The target was a DUF2283 domain-containing protein from Archaea.

Target sequence: MTEDDGDGVTARYYEAGGERVLTFERDGRTAALAQNSEGYAMVTVRPDPDGDELERYYGFDMALDHAAERLGVHVADLPVPDEAADMGM

Starting nanobody, numbered sequentially along its chain: QVQLVESGGGLVQAGGSLRLSCAASGITFSIYTMAWYRQDPGKQRALVARIGIFGRTLYDDSVKGRFTISRDNAKNTVHLQMNSLKPEDTAVYYCNAQNEYTPDEYWGQGTQVTVSS

Computed backbone of the complex, before any changes:
């Protein structure tokens, strides 16, 4: 059975500007997680990759939970790409 | 006072199993990401396995399929089930706790695992 198109979450991972960026989109809603590629750094949550920081976290799990809340899904529903699996401190 | 106390290490023959345990006290366990690291002489500690507050796990490639990390928030414990052990798994293993909201990080004193041929 195919998932409802309105419930799908799309994830993208890329590195740019010295940051590791993980974005989620669902039904026109977005959230982005960003972490500096080098050194010891917190994970920031933004409304989109270019948006102002909403919050920052030491742990990946709370950053993911924040993104899930913005998209109206449960944290378990977020498709985390393998490239992003080690984000967080 | 925060304490992380490891147990379950020891000497085992290759192909055998061990189960490491880490008992945590003095923290709000449910908001800490828990992990096991290993340290070889003269090297930095390296991540072996990590388990987040919602149960997401991450494993070093060398242990995937052989080691399983788990946590029990009711007992404030984290475990590492180590199966199919190899001599290269010999190291001191450390329990680590990292707060999701603050820079607070804690380490246990380590438990020796020795795998003989």
């Amino acid at each position: 059975m195919t998932e409802d198109d309105g419930d799908g979450v799309t994830a993208r991972y890329y590195e740019a500007g010295g940051e590791r960026v993980l974005t989620f989109e669902r039904d026109g809603r977005t959230a982005a997680l960003a972490q500096n590629s080098e050194g010891y750094a917190m994970v920031t949550v933004r409304p989109d990759p270019d948006g102002d920081e909403l919050e920052r976290y030491y742990g990946f799990d709370m950053a993911l939970d924040h993104a899930a809340e913005r998209l109206g899904v449960h944290v378990a529903d977020l498709p985390v790409p393998d490239e992003a699996a080690d984000m967080g401190m | 006072q925060v304490q992380l106390v490891e147990s379950g290490g020891g000497l085992v023959q290759a192909g055998g199993s061990l189960r490491l345990s880490c008992a945590a006290s003095g923290i709000t366990f449910s908001i800490y990401t828990m992990a096991w690291y290993r340290q070889d002489p003269g090297k930095q500690r390296a991540l072996v396995a990590r388990i987040g507050i919602f149960g997401r796990t991450l494993y070093d490639d060398s242990v995937k399929g052989r080691f399983t990390i788990s946590r029990d928030n009711a007992k404030n414990t984290v475990h590492l089930q180590m199966n199919s052990l190899k001599p290269e798994d010999t190291a001191v293993y450390y329990c680590n706790a990292q707060n999701e909201y603050t820079p607070d990080e804690y380490w246990g004193q380590g438990t020796q695992v020795t795998v003989s041929s």

Every structure and every effect on binding described here came from computation, not experiment.

## Position 98

The first variant changed the binder's glutamine 98 to arginine, and its predicted affinity was higher than that of the starting design. In CDR3, glutamine had only grazed the target's Tyr40 and Met89, whereas arginine rested against Met89, perhaps because of its longer reach. This variant became the incumbent.

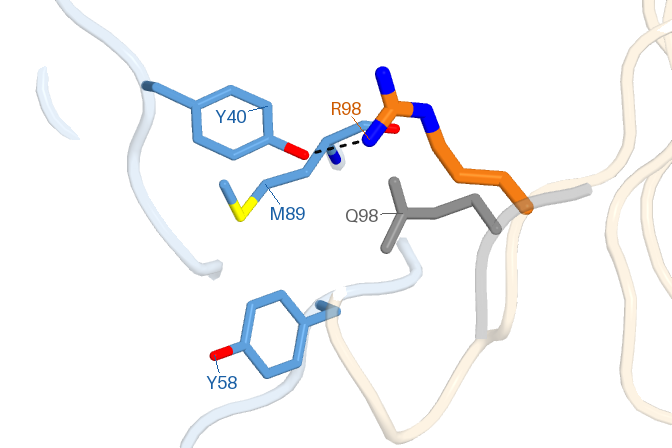
Glutamine 98 (gray) to arginine (orange), with target Tyr40, Tyr58 and Met89 (blue). Throughout, dashed lines are the polar contacts of just the one model drawn; a bond that most other predictions lack is treated as absent in the text.

## Position 53

Changing isoleucine 53 to histidine brought a decline in predicted binding. This CDR2 residue kept its backbone hydrogen bond to target Asp61 and its contact with Met62, but no longer packed against Asp61. The binder's Glu100 also lost its hold on that aspartate, and gains elsewhere in CDR2 evidently did not compensate.

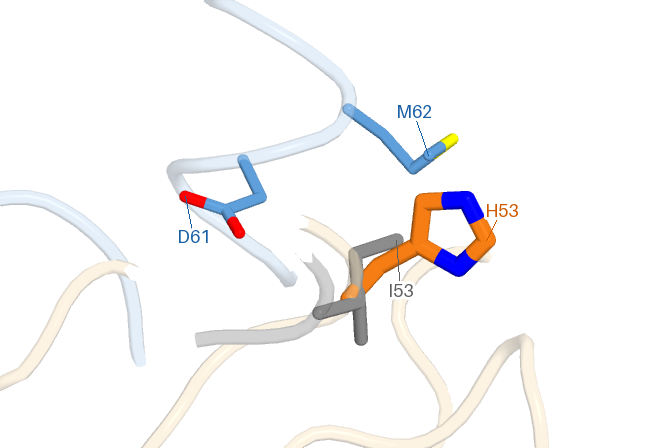
Isoleucine 53 to histidine, with target Asp61 and Met62.

## Position 101

The model estimated that changing tyrosine 101 to leucine boosted binding. The tyrosine in CDR3 had leaned on target Met62, while leucine reached both Met62 and Tyr57, suggesting that a branched aliphatic group fitted this hydrophobic patch better. Leu101 joined Arg98 in the incumbent.

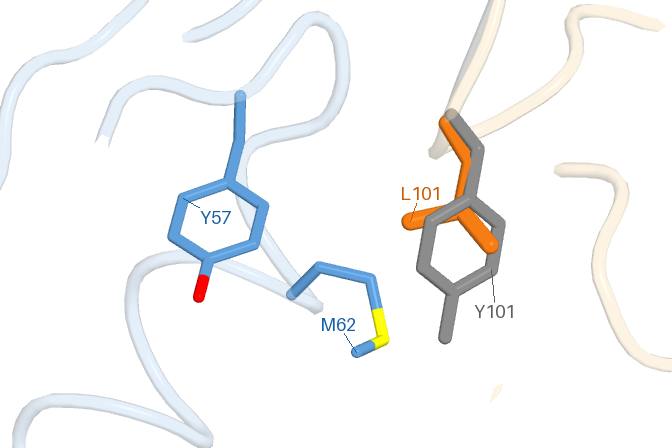
Tyrosine 101 to leucine, with target Tyr57 and Met62.

## Positions 30, 58 and 100

A variant combining serine 30 to aspartate, leucine 58 to lysine and glutamate 100 to aspartate had far lower predicted affinity than the incumbent. Position 30 made no lasting contact in either form. Lys58 gave up leucine's packing against target Ala85 and Asp86, and the shorter Asp100 hydrogen-bonded to the backbone of target Met62 but no longer to that of Asp61. Either loss could have mattered.

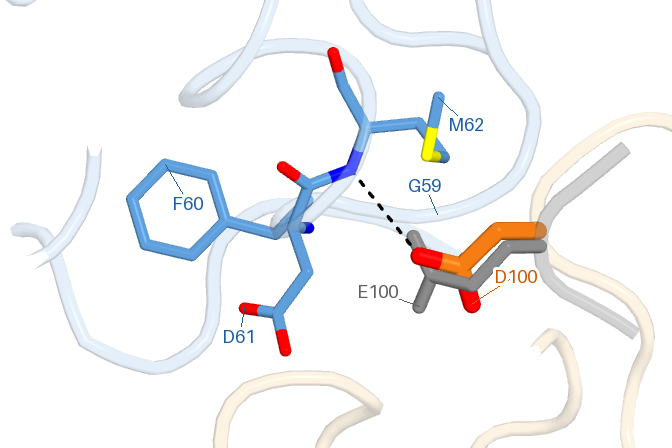
Glutamate 100 to aspartate, with target Gly59, Phe60, Asp61 and Met62.

## Position 50

Changing arginine 50 to valine left predicted binding about the same. A hydrogen bond to the backbone of target Ala85 disappeared, while the binder's Val50 and Leu47 settled against target Met89. Hydrophobic contact apparently offset the polar loss, and the incumbent kept its arginine.

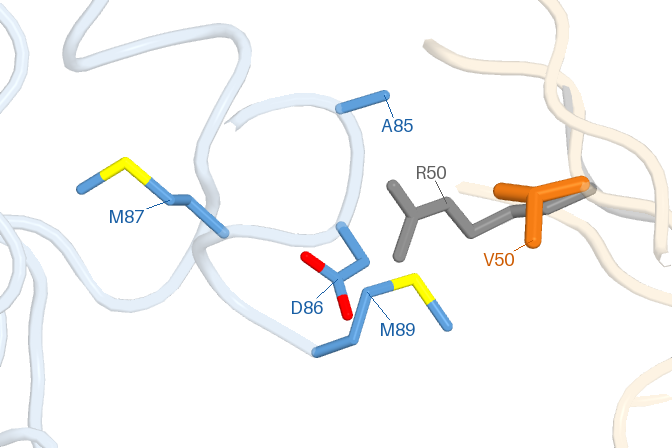
Arginine 50 to valine, with target Ala85, Asp86, Met87 and Met89.

## Position 52

By the model's estimate, changing glycine 52 to histidine greatly diminished binding. Glycine had just brushed target Asp61; histidine pressed against it, and the binder's Arg50 lost its hydrogen bond to target Ala85. Although the binder's Phe54 gained a backbone bond to Asp61, the added ring probably crowded this part of CDR2.

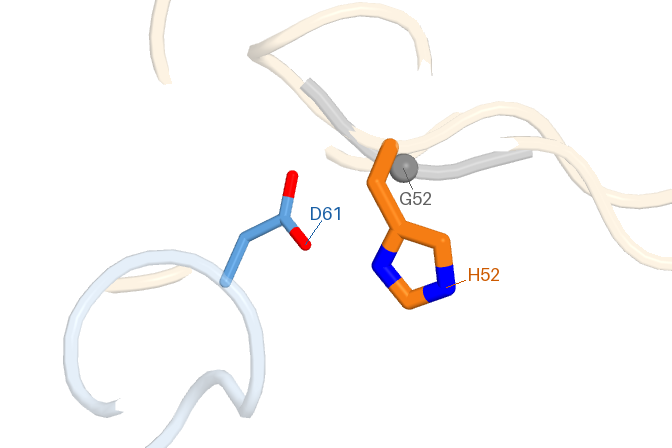
Glycine 52 to histidine, with target Asp61.

## Positions 56, 99 and 102

With arginine 56 to histidine, asparagine 99 to valine and threonine 102 to phenylalanine, computed affinity fell far below the incumbent's. The variant could not be placed reliably on the target. In the incumbent, Arg56 lay against target Phe60, formed a salt bridge with Asp61 and hydrogen-bonded to the Ala85 backbone, while the other two residues merely skimmed target Tyr58. Losing the arginine was thus a plausible cause, though not one tested separately.

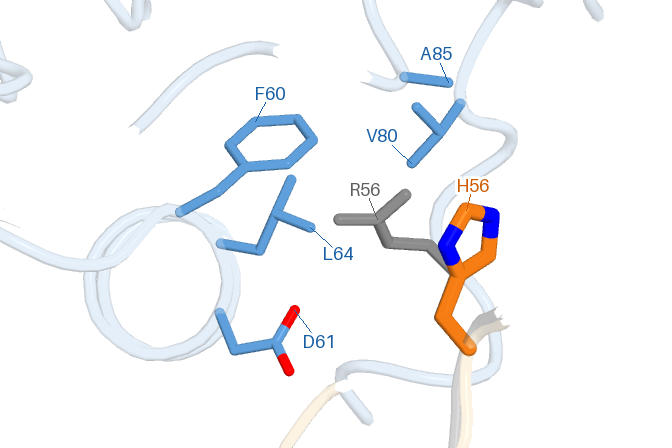
Arginine 56 to histidine, overlaid on the incumbent's pose, with target Phe60, Asp61 and Ala85.

## Position 56

The single change of arginine 56 to glutamate produced a steep decline in predicted binding. No dependable complex emerged. A carboxylate now replaced the salt-bridge partner of target Asp61, so attraction had probably turned into repulsion.

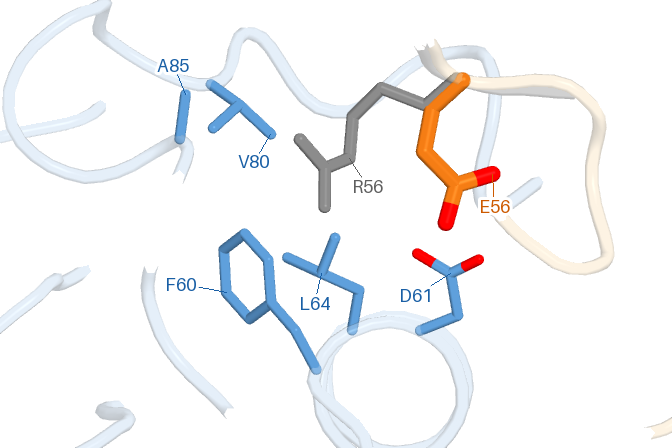
Arginine 56 to glutamate, overlaid on the incumbent's pose, with target Phe60, Asp61 and Ala85.

## Positions 30, 53 and 58

The model estimated that serine 30 to threonine, isoleucine 53 to valine and leucine 58 to lysine together weakened binding greatly. Thr30 found no steady partner, and the smaller Val53 held target Asp61 but lost Met62. Lys58 only grazed target Ala85 and Asp86, and the binder's Arg50 lost its bond to Ala85. Both variants carrying Lys58 had now fared badly, which cast suspicion on it without isolating its effect.

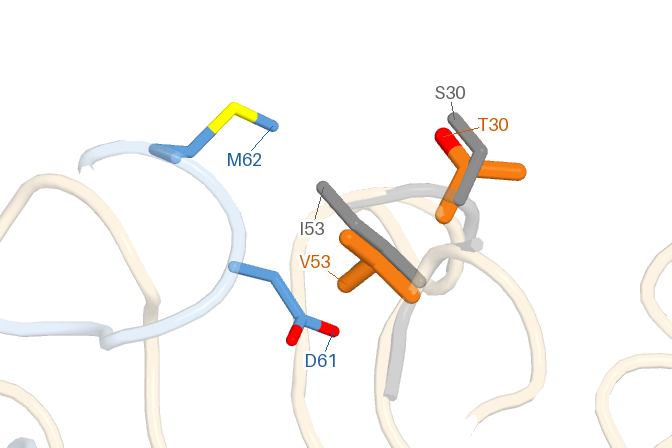
Isoleucine 53 to valine and serine 30 to threonine, with target Asp61 and Met62.

## Position 58

The variant changing leucine 58 to tyrosine had lower predicted affinity than the incumbent. Tyrosine covered target Ala85 and Asp86 as leucine had. The binder's Arg56 even gained hydrogen bonds to the backbone of target Val75 and Leu78, and its Lys64 formed a salt bridge with target Asp82. These contacts did not explain the decline.

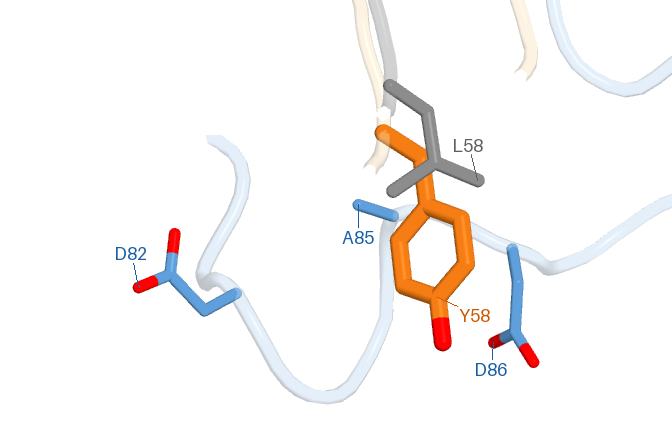
Leucine 58 to tyrosine, with target Asp82, Ala85 and Asp86.

## Position 102

Changing threonine 102 to valine led to a decline in computed binding. Both residues touched target Tyr58 only lightly. The change replaced a hydroxyl with a methyl group at nearly constant size, and the contacts offered no reason for its cost.

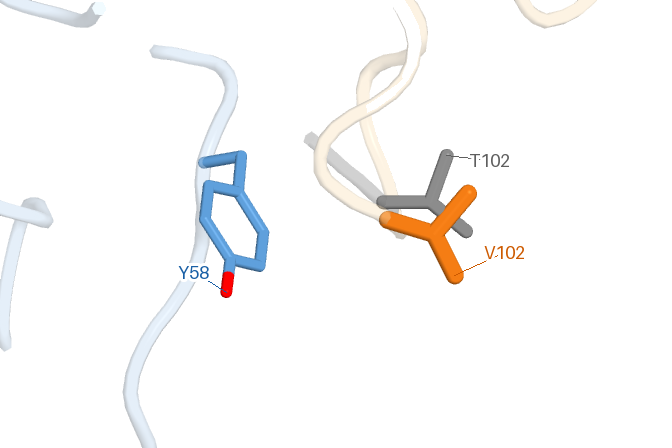
Threonine 102 to valine, with target Tyr58.

## Positions 50, 56 and 98

Together, arginine 50 to methionine, arginine 56 to alanine and arginine 98 to asparagine were estimated to diminish binding sharply. The model found no convincing arrangement for the complex. The changes removed the side chains that bonded to the backbone of target Ala85 and paired with Asp61, as well as one that by then only brushed Tyr40. Shedding so much positive charge may have been costly against an acidic surface.

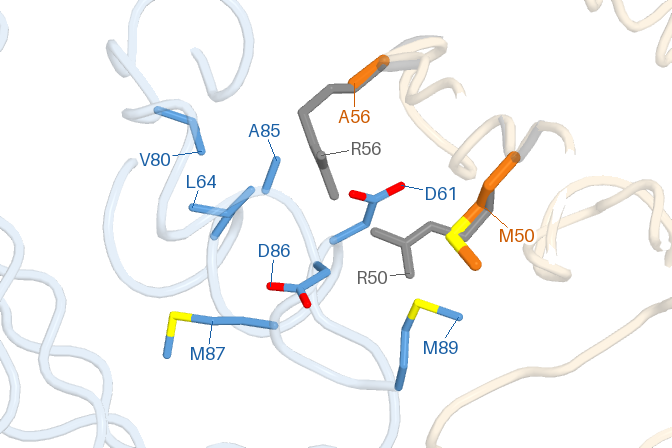
Arginine 50 to methionine and arginine 56 to alanine, overlaid on the incumbent's pose, with target Asp61, Ala85 and Met87.

## Positions 50, 52 and 54

Predicted affinity was far below the incumbent's for a variant with arginine 50 to phenylalanine, glycine 52 to leucine and phenylalanine 54 to leucine. Its position on the target was uncertain. The Phe54 ring had spanned target Asp61, Asp65 and Val75, and Arg50 had bonded to Ala85. Losing these side chains could have contributed, as could renewed crowding at position 52.

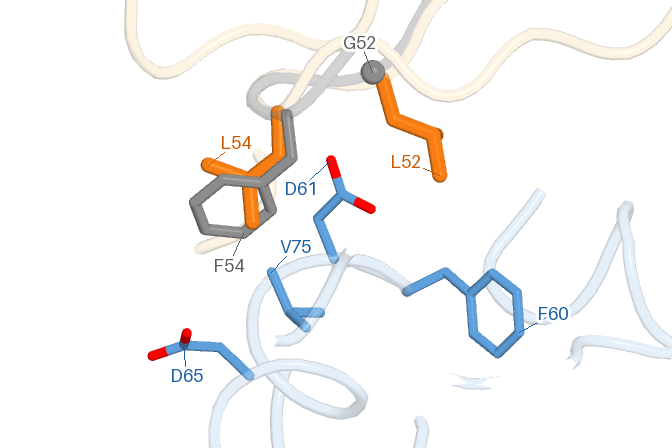
Phenylalanine 54 to leucine and glycine 52 to leucine, with target Asp61, Asp65 and Val75.

## Position 103

Changing proline 103 to methionine caused a large decline in predicted binding. Methionine kept proline's contact with target Tyr58 and added Tyr40 and Met89, but the binder's Arg50 lost its bond to target Ala85. Proline's rigid ring may have shaped CDR3 in a way that extra contact could not replace.

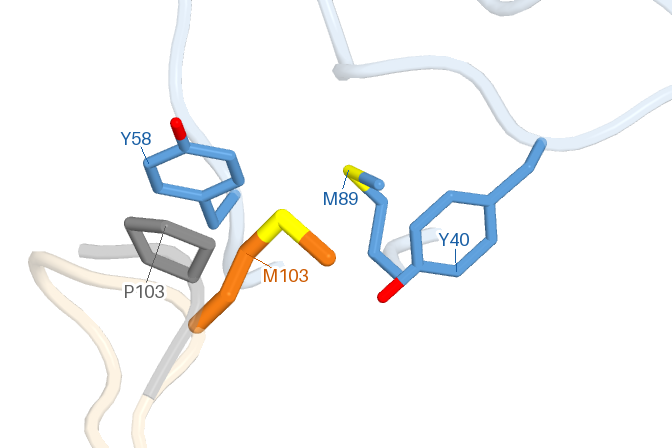
Proline 103 to methionine, with target Tyr40, Tyr58 and Met89.

## Positions 50, 100 and 101

The model estimated that arginine 50 to tyrosine, glutamate 100 to alanine and leucine 101 to arginine greatly reduced binding. Tyr50 hydrogen-bonded to target Asp61 and lay against Met89, but CDR3 loosened. Ala100 lost glutamate's hydrogen bonds to the target backbone, and Arg101 lost leucine's packing against target Tyr57 and Met62. The binder's Ile53 also left Met62, so the losses around that methionine probably outweighed the gains.

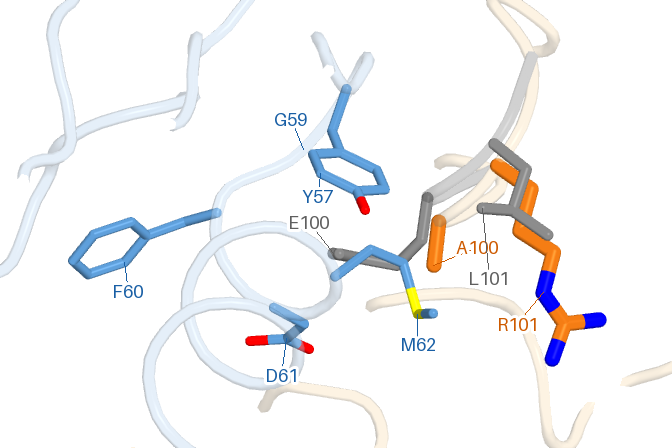
Glutamate 100 to alanine and leucine 101 to arginine, with target Tyr57, Gly59, Asp61 and Met62.

## Positions 33, 52 and 103

A variant with threonine 33 to aspartate, glycine 52 to glutamate and proline 103 to leucine had much lower computed affinity than the incumbent. It yielded no trustworthy binding geometry. Thr33 and Gly52 had both bordered target Asp61, where new carboxylates would probably be repelled, although removing the proline beside target Tyr58 may also have hurt.

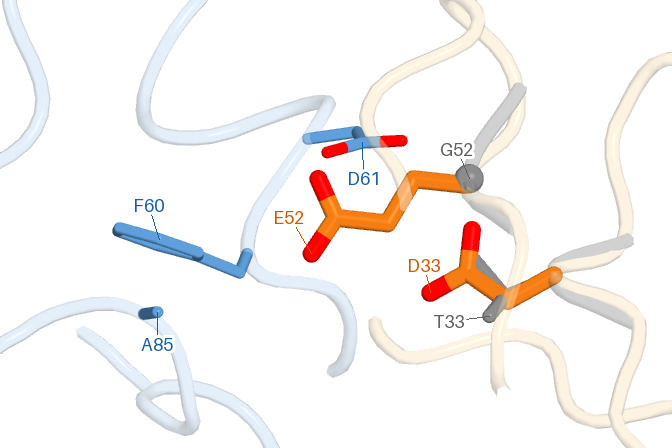
Glycine 52 to glutamate and threonine 33 to aspartate, overlaid on the incumbent's pose, with target Phe60, Asp61 and Ala85.

## Positions 31, 53 and 56

Changing isoleucine 31 to leucine, isoleucine 53 to proline and arginine 56 to phenylalanine brought an improvement in predicted binding. Phe56 gave up arginine's contacts, including the salt bridge, but nestled against target Asp61, Leu64, Val75 and Val80, and its backbone hydrogen-bonded to Asp61. Pro53 still lay against Asp61, without isoleucine's backbone bond or Met62 contact, and Leu31 newly grazed target Met62.

Elsewhere, the binder's Phe54 gained a backbone bond to Asp61 and contact with Met62, and Arg50 bonded to the backbone of target Met87, while Glu100 stopped packing against Asp61. Burying an aromatic ring among aliphatic side chains plausibly helped, as might a proline-stiffened loop, but no single change could be credited. All three passed into the incumbent.

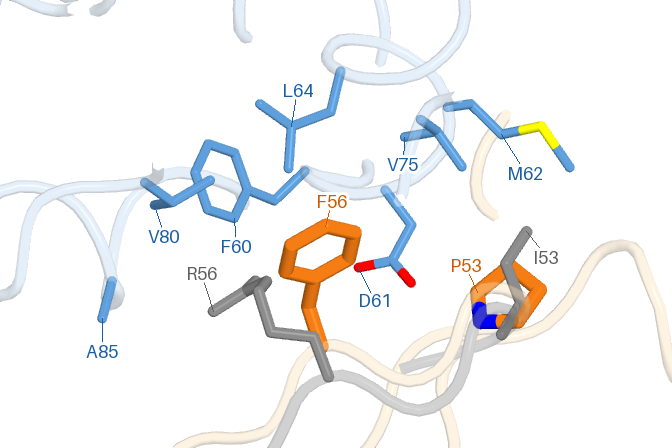
Arginine 56 to phenylalanine and isoleucine 53 to proline, with target Asp61, Met62, Leu64, Val75 and Val80.

## Position 101 again

Changing leucine 101 to glutamate was estimated to diminish binding severely. No reliable complex was obtained. Leucine had covered target Tyr57 and Met62, where a carboxylate would probably have had to shed water with little in return.

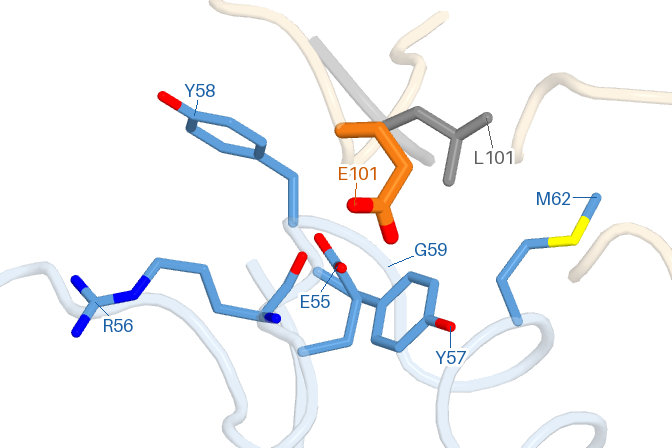
Leucine 101 to glutamate, overlaid on the incumbent's pose, with target Tyr57, Tyr58 and Met62.

## Position 100

The variant changing glutamate 100 to leucine had far lower predicted affinity than the incumbent. Its placement remained unresolved. Despite the nearby negative charge of target Asp61, glutamate had accepted hydrogen bonds from the backbone of Asp61 and Met62. A leucine side chain could not, which probably accounted for the loss.

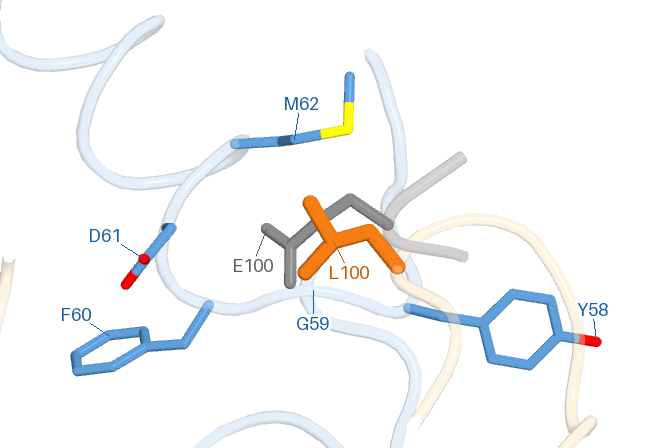
Glutamate 100 to leucine, with target Tyr58, Gly59, Asp61 and Met62.

## The resulting design

The best design overall was: QVQLVESGGGLVQAGGSLRLSCAASGITFSLYTMAWYRQDPGKQRALVARIGPFGFTLYDDSVKGRFTISRDNAKNTVHLQMNSLKPEDTAVYYCNARNELTPDEYWGQGTQVTVSS

It carried isoleucine 31 to leucine, isoleucine 53 to proline, arginine 56 to phenylalanine, glutamine 98 to arginine and tyrosine 101 to leucine. Its interface was modelled with confidence, and its predicted binding was far better than that of the starting nanobody.

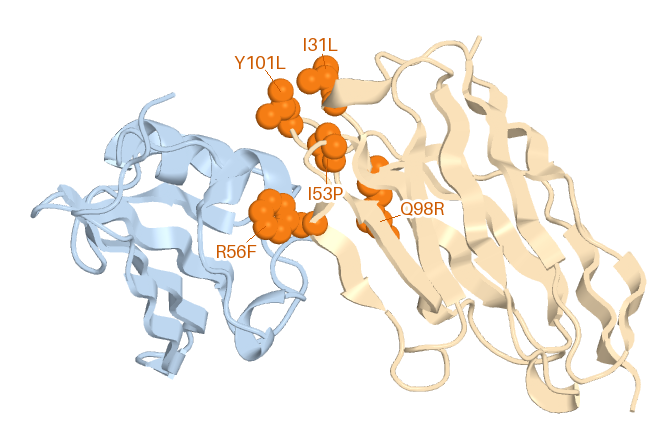
The final complex, with the target pale blue, the binder pale orange and the changed side chains as orange spheres.

The predictions favored a binder that closed on target Asp61 and Met62 with two loops. In CDR2, this meant backbone hydrogen bonds from positions 54 to 56 to Asp61, with proline at 53 and aromatic rings at 54 and 56, the latter reaching target Leu64, Val75 and Val80. Glycine was preferred at 52, and leucine at 58 against target Ala85 and Asp86, while position 50 accepted arginine or valine.

In CDR3, the predictions favored arginine at 98, glutamate at 100 to bond with the target backbone, leucine at 101 against target Tyr57 and Met62, threonine at 102 and proline at 103 against target Tyr58. They argued against acidic side chains at 56 or 101, bulk at 52, histidine at 53, tyrosine at 58 and a nonpolar residue at 100. Added contacts alone were no assurance of better predicted binding.